Swapping side chains on a minibinder for a DUF2383 protein

The binder covers a mostly helical surface of the DUF2383 domain-containing protein from Luteolibacter ambystomatis, where nonpolar side chains lie among polar and charged ones. All structures and outcomes here are computed predictions, and none comes from an assay.

Target sequence: MNYNGACIRICEALLHAECGARLGWSMSASQLGSDVELTAVNQSLSCHESNILRLRNHLRALEASPMCDIEPDEQLLRAFAEADACEHSGPVLDYLQRIETSLIEAYESALASPDTMPGIRDSIRLVLLPSVEAVLIRLKELPLPKAR

Starting binder, 93 residues: SLIDELRDALAEASEDSEDVLLVNDLVLQIERFYERRAARGADPARLSRRARRLRRLFEFRYPDLAAVASPENRRLLGLAREALERLEEELRR

Predicted starting complex, target first:
Amino acid sequence: MNYNGACIRICEALLHAECGARLGWSMSASQLGSDVELTAVNQSLSCHESNILRLRNHLRALEASPMCDIEPDEQLLRAFAEADACEHSGPVLDYLQRIETSLIEAYESALASPDTMPGIRDSIRLVLLPSVEAVLIRLKELPLPKAR
Amino acid sequence: SLIDELRDALAEASEDSEDVLLVNDLVLQIERFYERRAARGADPARLSRRARRLRRLFEFRYPDLAAVASPENRRLLGLAREALERLEEELRR
Repeated sequence: MNYNGACIRICEALLHAECGARLGWSMSASQLGSDVELTAVNQSLSCHESNILRLRNHLRALEASPMCDIEPDEQLLRAFAEADACEHSGPVLDYLQRIETSLIEAYESALASPDTMPGIRDSIRLVLLPSVEAVLIRLKELPLPKAR
Repeated sequence: SLIDELRDALAEASEDSEDVLLVNDLVLQIERFYERRAARGADPARLSRRARRLRRLFEFRYPDLAAVASPENRRLLGLAREALERLEEELRR
């Protein structure tokens, strides 16, 4: 029996957002070719994959489905098309920055919610959110993609 | 087909491992490359360069993933490698 449906919905929303971020980074590899960019992609994928596994475990502990099926959204596909048109990775990097920022905001909202159970709140505060913040910092430190 | 073999292997794999997440993602991207190749106005050389970048990411990650992979997941990674190589070859003239 599941008496904390609101916490389950919070974890499901976070898992969906993490899966979207992971997919965005993975698909962006075809647009990012420098060694610095590939290192950032690998580190970002590892962070999101780790967060996904932790969120799945939270959902299992709540006796809820740990589903993580997702397809590329229209904004990602548009960023690809724009990168093709200008022949550099800027539009893809801008998309990744927006999705990471949105994910941070989702974690911050979960921390502010009274519906987030204490153990899950601690997981967000100590592990999940800091990982995503590190991804965004690394992304912002990448060299500017103009003139490629 | 090799992509069908890869899907079958994925269906039997644990969904909790980084290997499975990576390979599922590669299946989606390979399918999209074939869709773009078939589209009107396709640029084969550009698609081939992008497929090579995707293979470079896989090769960058492969040693660490394969080192700890189960026998089943190591086979999965091997199939993914073959699928990426086949894609790159088919996108070249």

The binder meets this surface with its second and third helices and the loop before the second. Each variant is compared with the parent, the best design up to that point. Residues belong to the binder unless marked as the target's.

Problem: Are Glu18Gln and Leu57Phe, made together, deleterious to binding?

Solution: No, they are predicted to be advantageous, and this variant becomes the parent. On the second helix, Gln18 still rests against target Glu49, without glutamate's like charge. On the third, Phe57 keeps leucine's contacts with target Ala29 and Val41 and extends to target Leu38, Asn42 and Leu45. Either swap could be responsible.

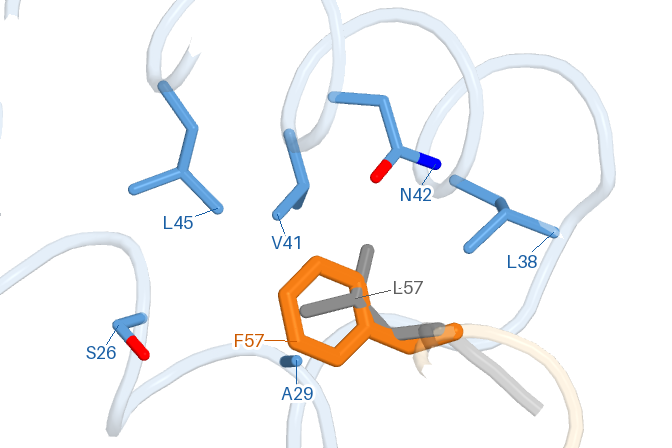
Leu57Phe near target Ala29, Leu38, Val41, Asn42 and Leu45, with the old side chain gray, the new one orange and target residues blue. Each close-up shows one of several predicted models, with close polar atoms joined by dashes; the text counts only contacts that most of the models share.

Problem: Does pairing Gln29Glu with Arg56Leu hurt binding?

Solution: Yes, predicted binding suffers, so the parent stays. On the second helix, Glu29 still touches target Met27 but lacks glutamine's hydrogen bond to the backbone of target Ser26. On the third, Leu56 gives up arginine's salt bridge to target Asp35 and finds no lasting contact. The cost cannot be assigned to either swap alone.

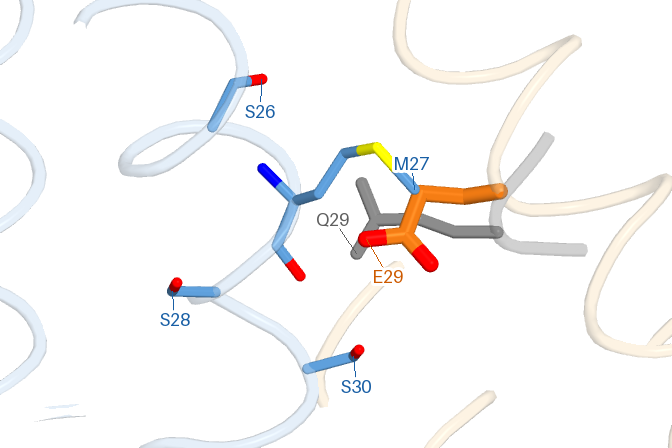
Gln29Glu beside target Ser26, Met27 and Ser30.

Problem: If I may ask, does Phe57Arg reduce how well the binder holds the target?

Solution: Yes, the predicted hold is greatly reduced, and the swap is dropped. The variant cannot be placed reliably on the target. Phenylalanine lies on a largely nonpolar patch that includes target Leu38, Val41 and Leu45, where burying a charge is probably costly.

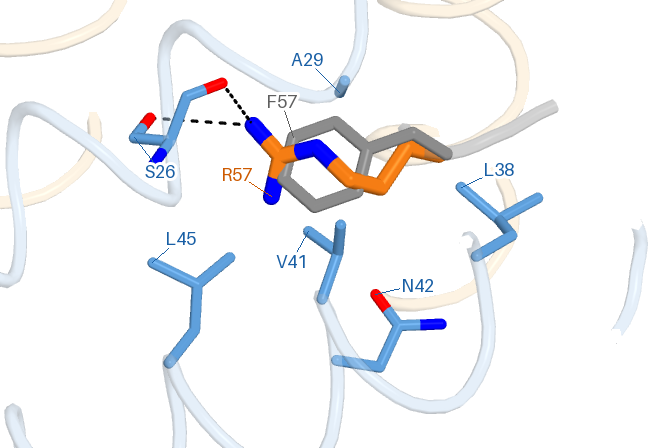
Phe57Arg with target Ala29, Leu38, Val41 and Leu45.

Problem: Is this binder improved by Gln18Asp?

Solution: It appears not; predicted binding is about the same, and Gln18 stays. Aspartate also lies against target Glu49 and brings back the like charge. That repulsion seems to matter little, which casts doubt on charge relief as the source of the first variant's gain.

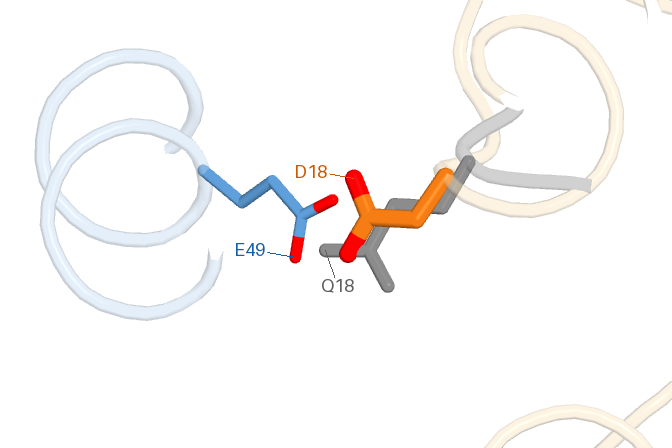
Gln18Asp next to target Glu49.

Problem: Does Arg36His undermine what the parent does well?

Solution: No, it keeps pace in the prediction, though it is not adopted. Arg36, on the second helix, forms a salt bridge with target Asp84, which the shorter, mostly uncharged histidine only grazes. The bridge appears dispensable.

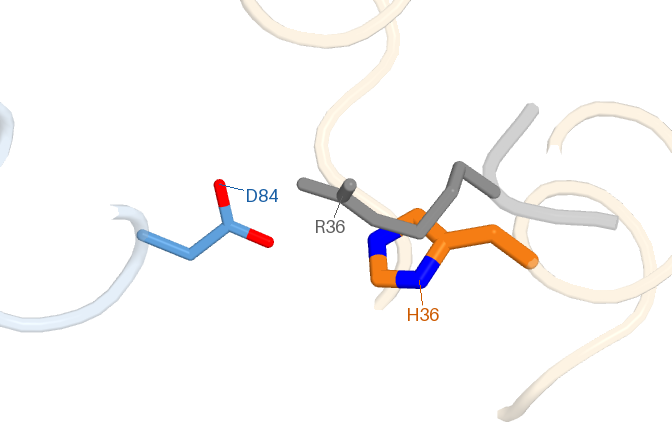
Arg36His near target Asp84.

Problem: Is Arg36Ser deleterious to binding?

Solution: No, it is predicted to be neutral, and the parent is unchanged. Little serine has no stable contact with target Asp84 or its neighbors, and Arg50 loses a hydrogen bond to target Gln31. Salt bridges exposed to water often contribute little, which could explain both results at position 36.

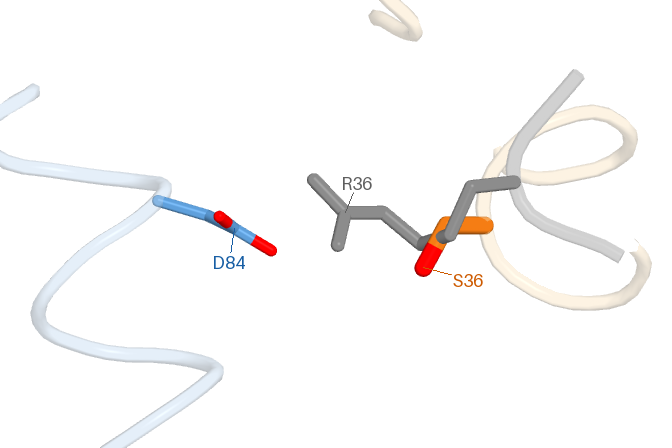
Arg36Ser near target Asp84.

Problem: Does Gln29Gly hurt binding?

Solution: Yes, it hurts the modelled binding and is set aside. Glycine loses both the packing against target Met27 and the hydrogen bond to the backbone of target Ser26, while Leu21 loses touch with target Arg22. Glycine's flexibility may also loosen the second helix.

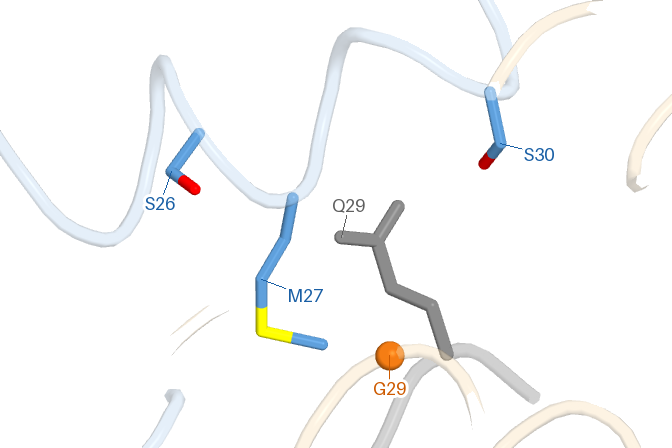
Gln29Gly beside target Ser26, Met27 and Ser30.

Problem: Might I ask whether Arg61Asp weakens the hold on the target?

Solution: Yes, the predicted hold is far weaker, so Arg61 stays. This third-helix arginine lies against target Leu45 and forms a salt bridge with target Glu49. With aspartate, no dependable binding arrangement emerges, plausibly because a short acid loses the packing and turns attraction into repulsion.

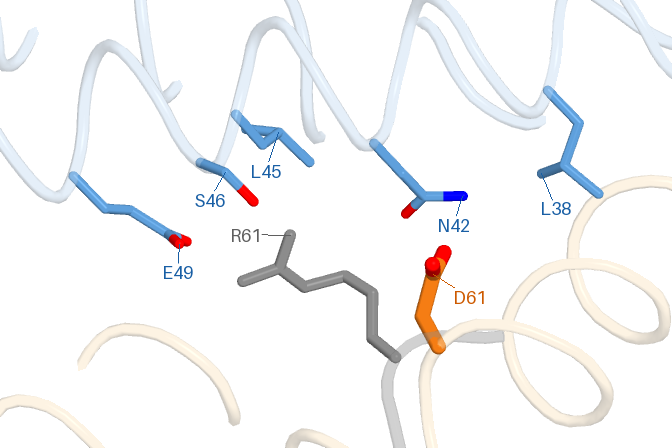
Arg61Asp, laid onto the parent's pose, with target Asn42, Leu45 and Glu49.

Problem: Is the binder improved by Arg56Lys?

Solution: It appears not; the prediction hardly moves, and Arg56 is kept. Lysine preserves the salt bridge to target Asp35 and adds contact with target Leu38. Either long, positive side chain seems to serve.

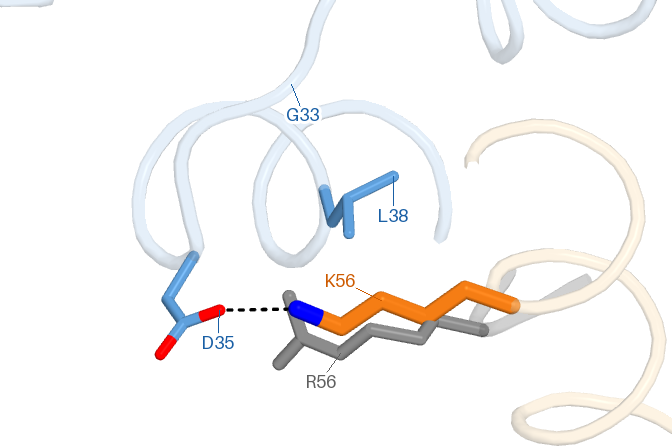
Arg56Lys with target Gly33, Asp35 and Leu38.

Problem: Does Arg50Tyr undercut the parent's strengths?

Solution: No, computed binding keeps level, and the parent stands. On the third helix, arginine touches target Ser30 and Gln31 and hydrogen-bonds to the latter. Tyrosine keeps only the Ser30 contact, so the bond seems to be worth little.

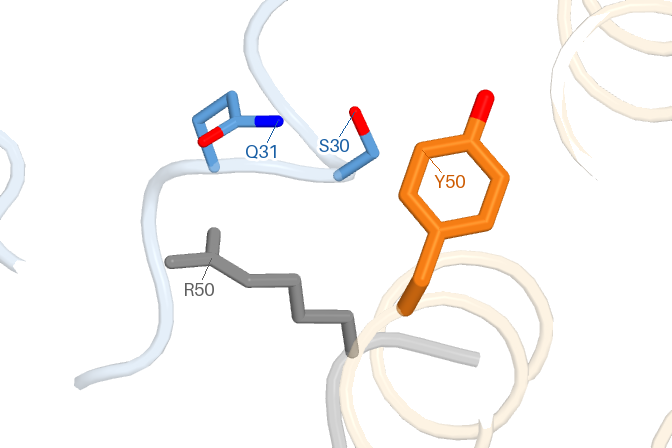
Arg50Tyr beside target Ser30 and Gln31.

Problem: Is Arg61Met deleterious to binding?

Solution: Yes, it is predicted to be deleterious and is not kept. Methionine is long and flexible but uncharged. It loses the bridge to target Glu49 and the packing on target Leu45, and merely brushes target Asn42. The loss is milder than with aspartate, consistent with a preference for positive charge here.

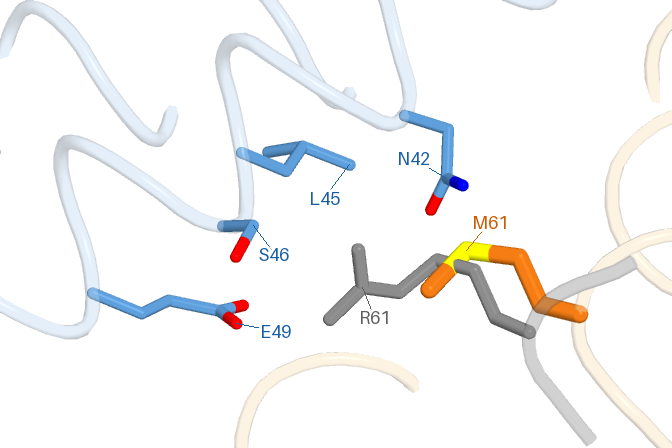
Arg61Met with target Asn42, Leu45 and Glu49.

Problem: Does Phe57Ala hurt binding?

Solution: No, it helps in the prediction, and this variant becomes the parent. The ring's broad contact shrinks to a light touch on target Ala29 and Leu38, which does not explain a gain. Elsewhere, Asp16 now meets target Leu53, Leu28 meets target Leu23, and Arg53 hydrogen-bonds to the backbone of target Gln31, although other contacts lapse. Perhaps a small side chain lets the helices settle differently.

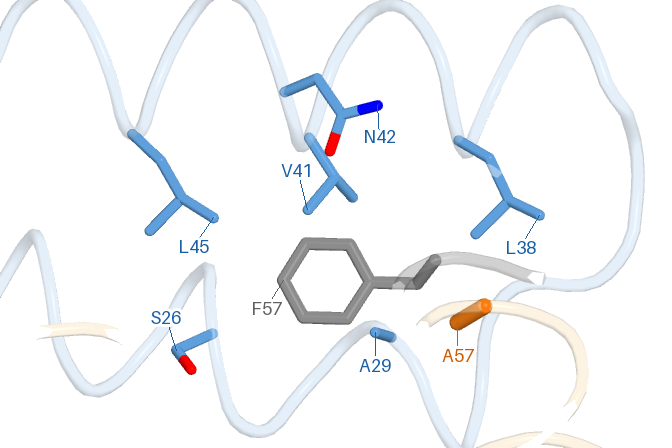
Phe57Ala with target Ala29, Leu38, Val41 and Leu45.

Problem: If you don't mind my asking, does Arg50Ala loosen the hold?

Solution: No, the predicted hold is essentially unaffected, and Arg50 remains. In this parent, arginine hydrogen-bonds to target Gln31 and forms a salt bridge with target Asp84, whereas alanine only skims target Ser30. Arg53 shifts its bond from the backbone of target Gln31 to that of target Ser30. Position 50 again looks tolerant.

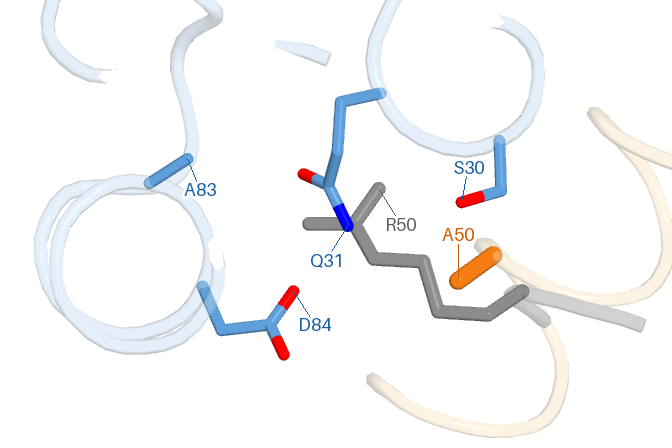
Arg50Ala with target Ser30, Gln31 and Asp84.

Problem: Is the binder improved by Gln29Ile?

Solution: It appears so, by a large predicted margin, and this variant becomes the parent. In the outgoing parent, glutamine only rests on target Met27; isoleucine packs against both target Ser26 and Met27. Leu21 also gains contact with target Ile52 and Leu53. Better nonpolar packing along the second helix probably outweighs the hydrogen bonds lost elsewhere.

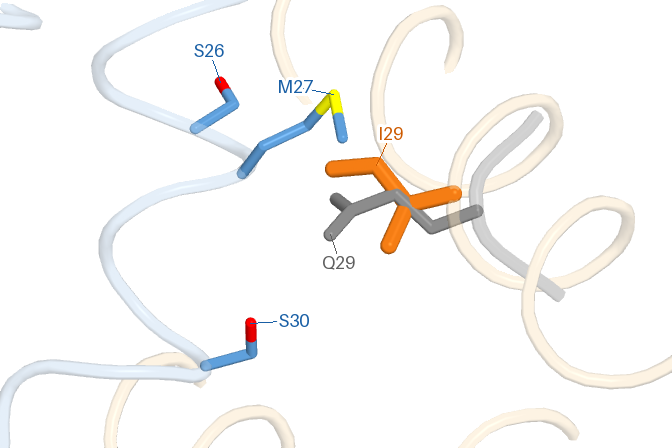
Gln29Ile beside target Ser26, Met27 and Ser30.

Problem: Do Asp16Pro and Arg61Ala together undermine what the parent does well?

Solution: Yes, they severely undermine predicted binding, and both are discarded. No trustworthy complex emerges. In the parent, the loop residue Asp16 touches target Leu53 and forms salt bridges with target Arg56 and Arg60, while Arg61 touches target Asn42 and pairs with target Glu49. Neither replacement carries a charge, and proline also constrains the backbone. Earlier variants make Arg61Ala a likely contributor, but the share due to Asp16Pro is unknown.

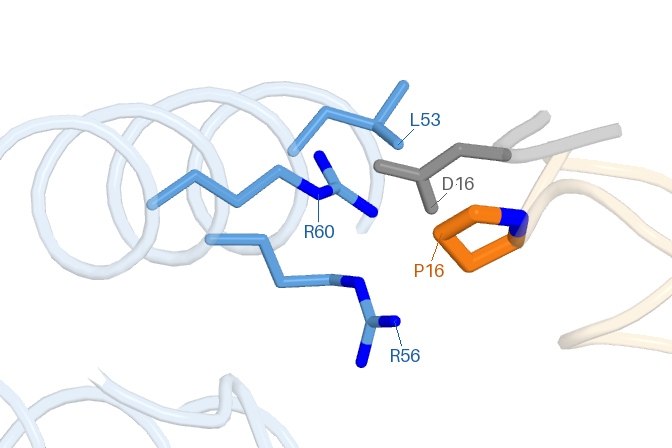
Asp16Pro with target Leu53, Arg56 and Arg60.

Problem: Is combining Asn24Gln with Ala57Phe deleterious to binding?

Solution: No, the pair is predicted to be neutral, and the parent stays. On the second helix, Gln24 just reaches target Arg22, where asparagine has no regular contact. Phe57 spreads beyond target Ala29 to target Leu38, Val41, Asn42 and Leu45, and Arg61 gains hydrogen bonds to target Asn42 and Ser46. The added contacts bring no net gain, though the swaps could mask each other.

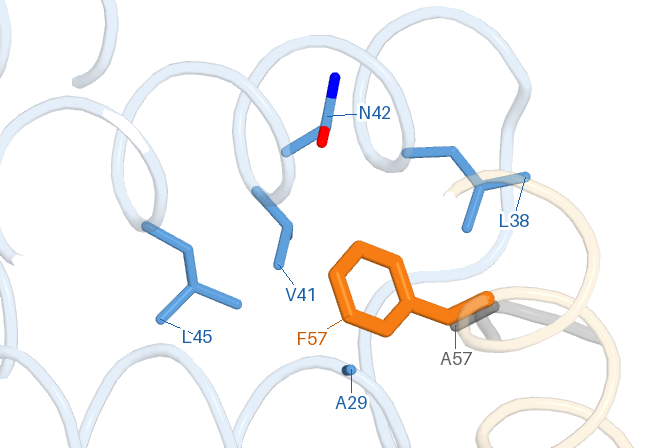
Ala57Phe with target Ala29, Leu38, Val41, Asn42 and Leu45.

The best design overall carries Glu18Gln, Gln29Ile and Leu57Ala. Its interface is modelled with confidence, and it is predicted to bind far better than the starting binder.

Final sequence: SLIDELRDALAEASEDSQDVLLVNDLVLIIERFYERRAARGADPARLSRRARRLRRAFEFRYPDLAAVASPENRRLLGLAREALERLEEELRR

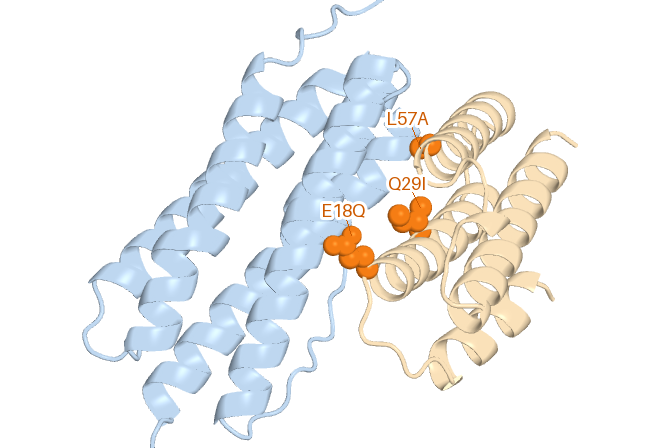
The whole final complex, with the target pale blue, the binder pale orange and the side chains that differ from the start as orange spheres.

The predictions favor a branched nonpolar side chain, isoleucine, at binder position 29 against target Ser26 and Met27, and arginine at 61 facing target Glu49. At 57 they favor a nonpolar residue that need not be large: alanine beats phenylalanine in the one direct comparison. The modelled interface also includes Asp16 paired with target Arg56 and Arg60, Asp25 with target Arg22 and Ser26, and Leu21 against target Ile52 and Leu53, though none is tested alone.

Positions 18, 36 and 50 tolerate the single swaps tried, and 56 accepts lysine for arginine. The predictions argue against glycine at 29, arginine at 57, and giving up the positive charge at 61, above all for an acid.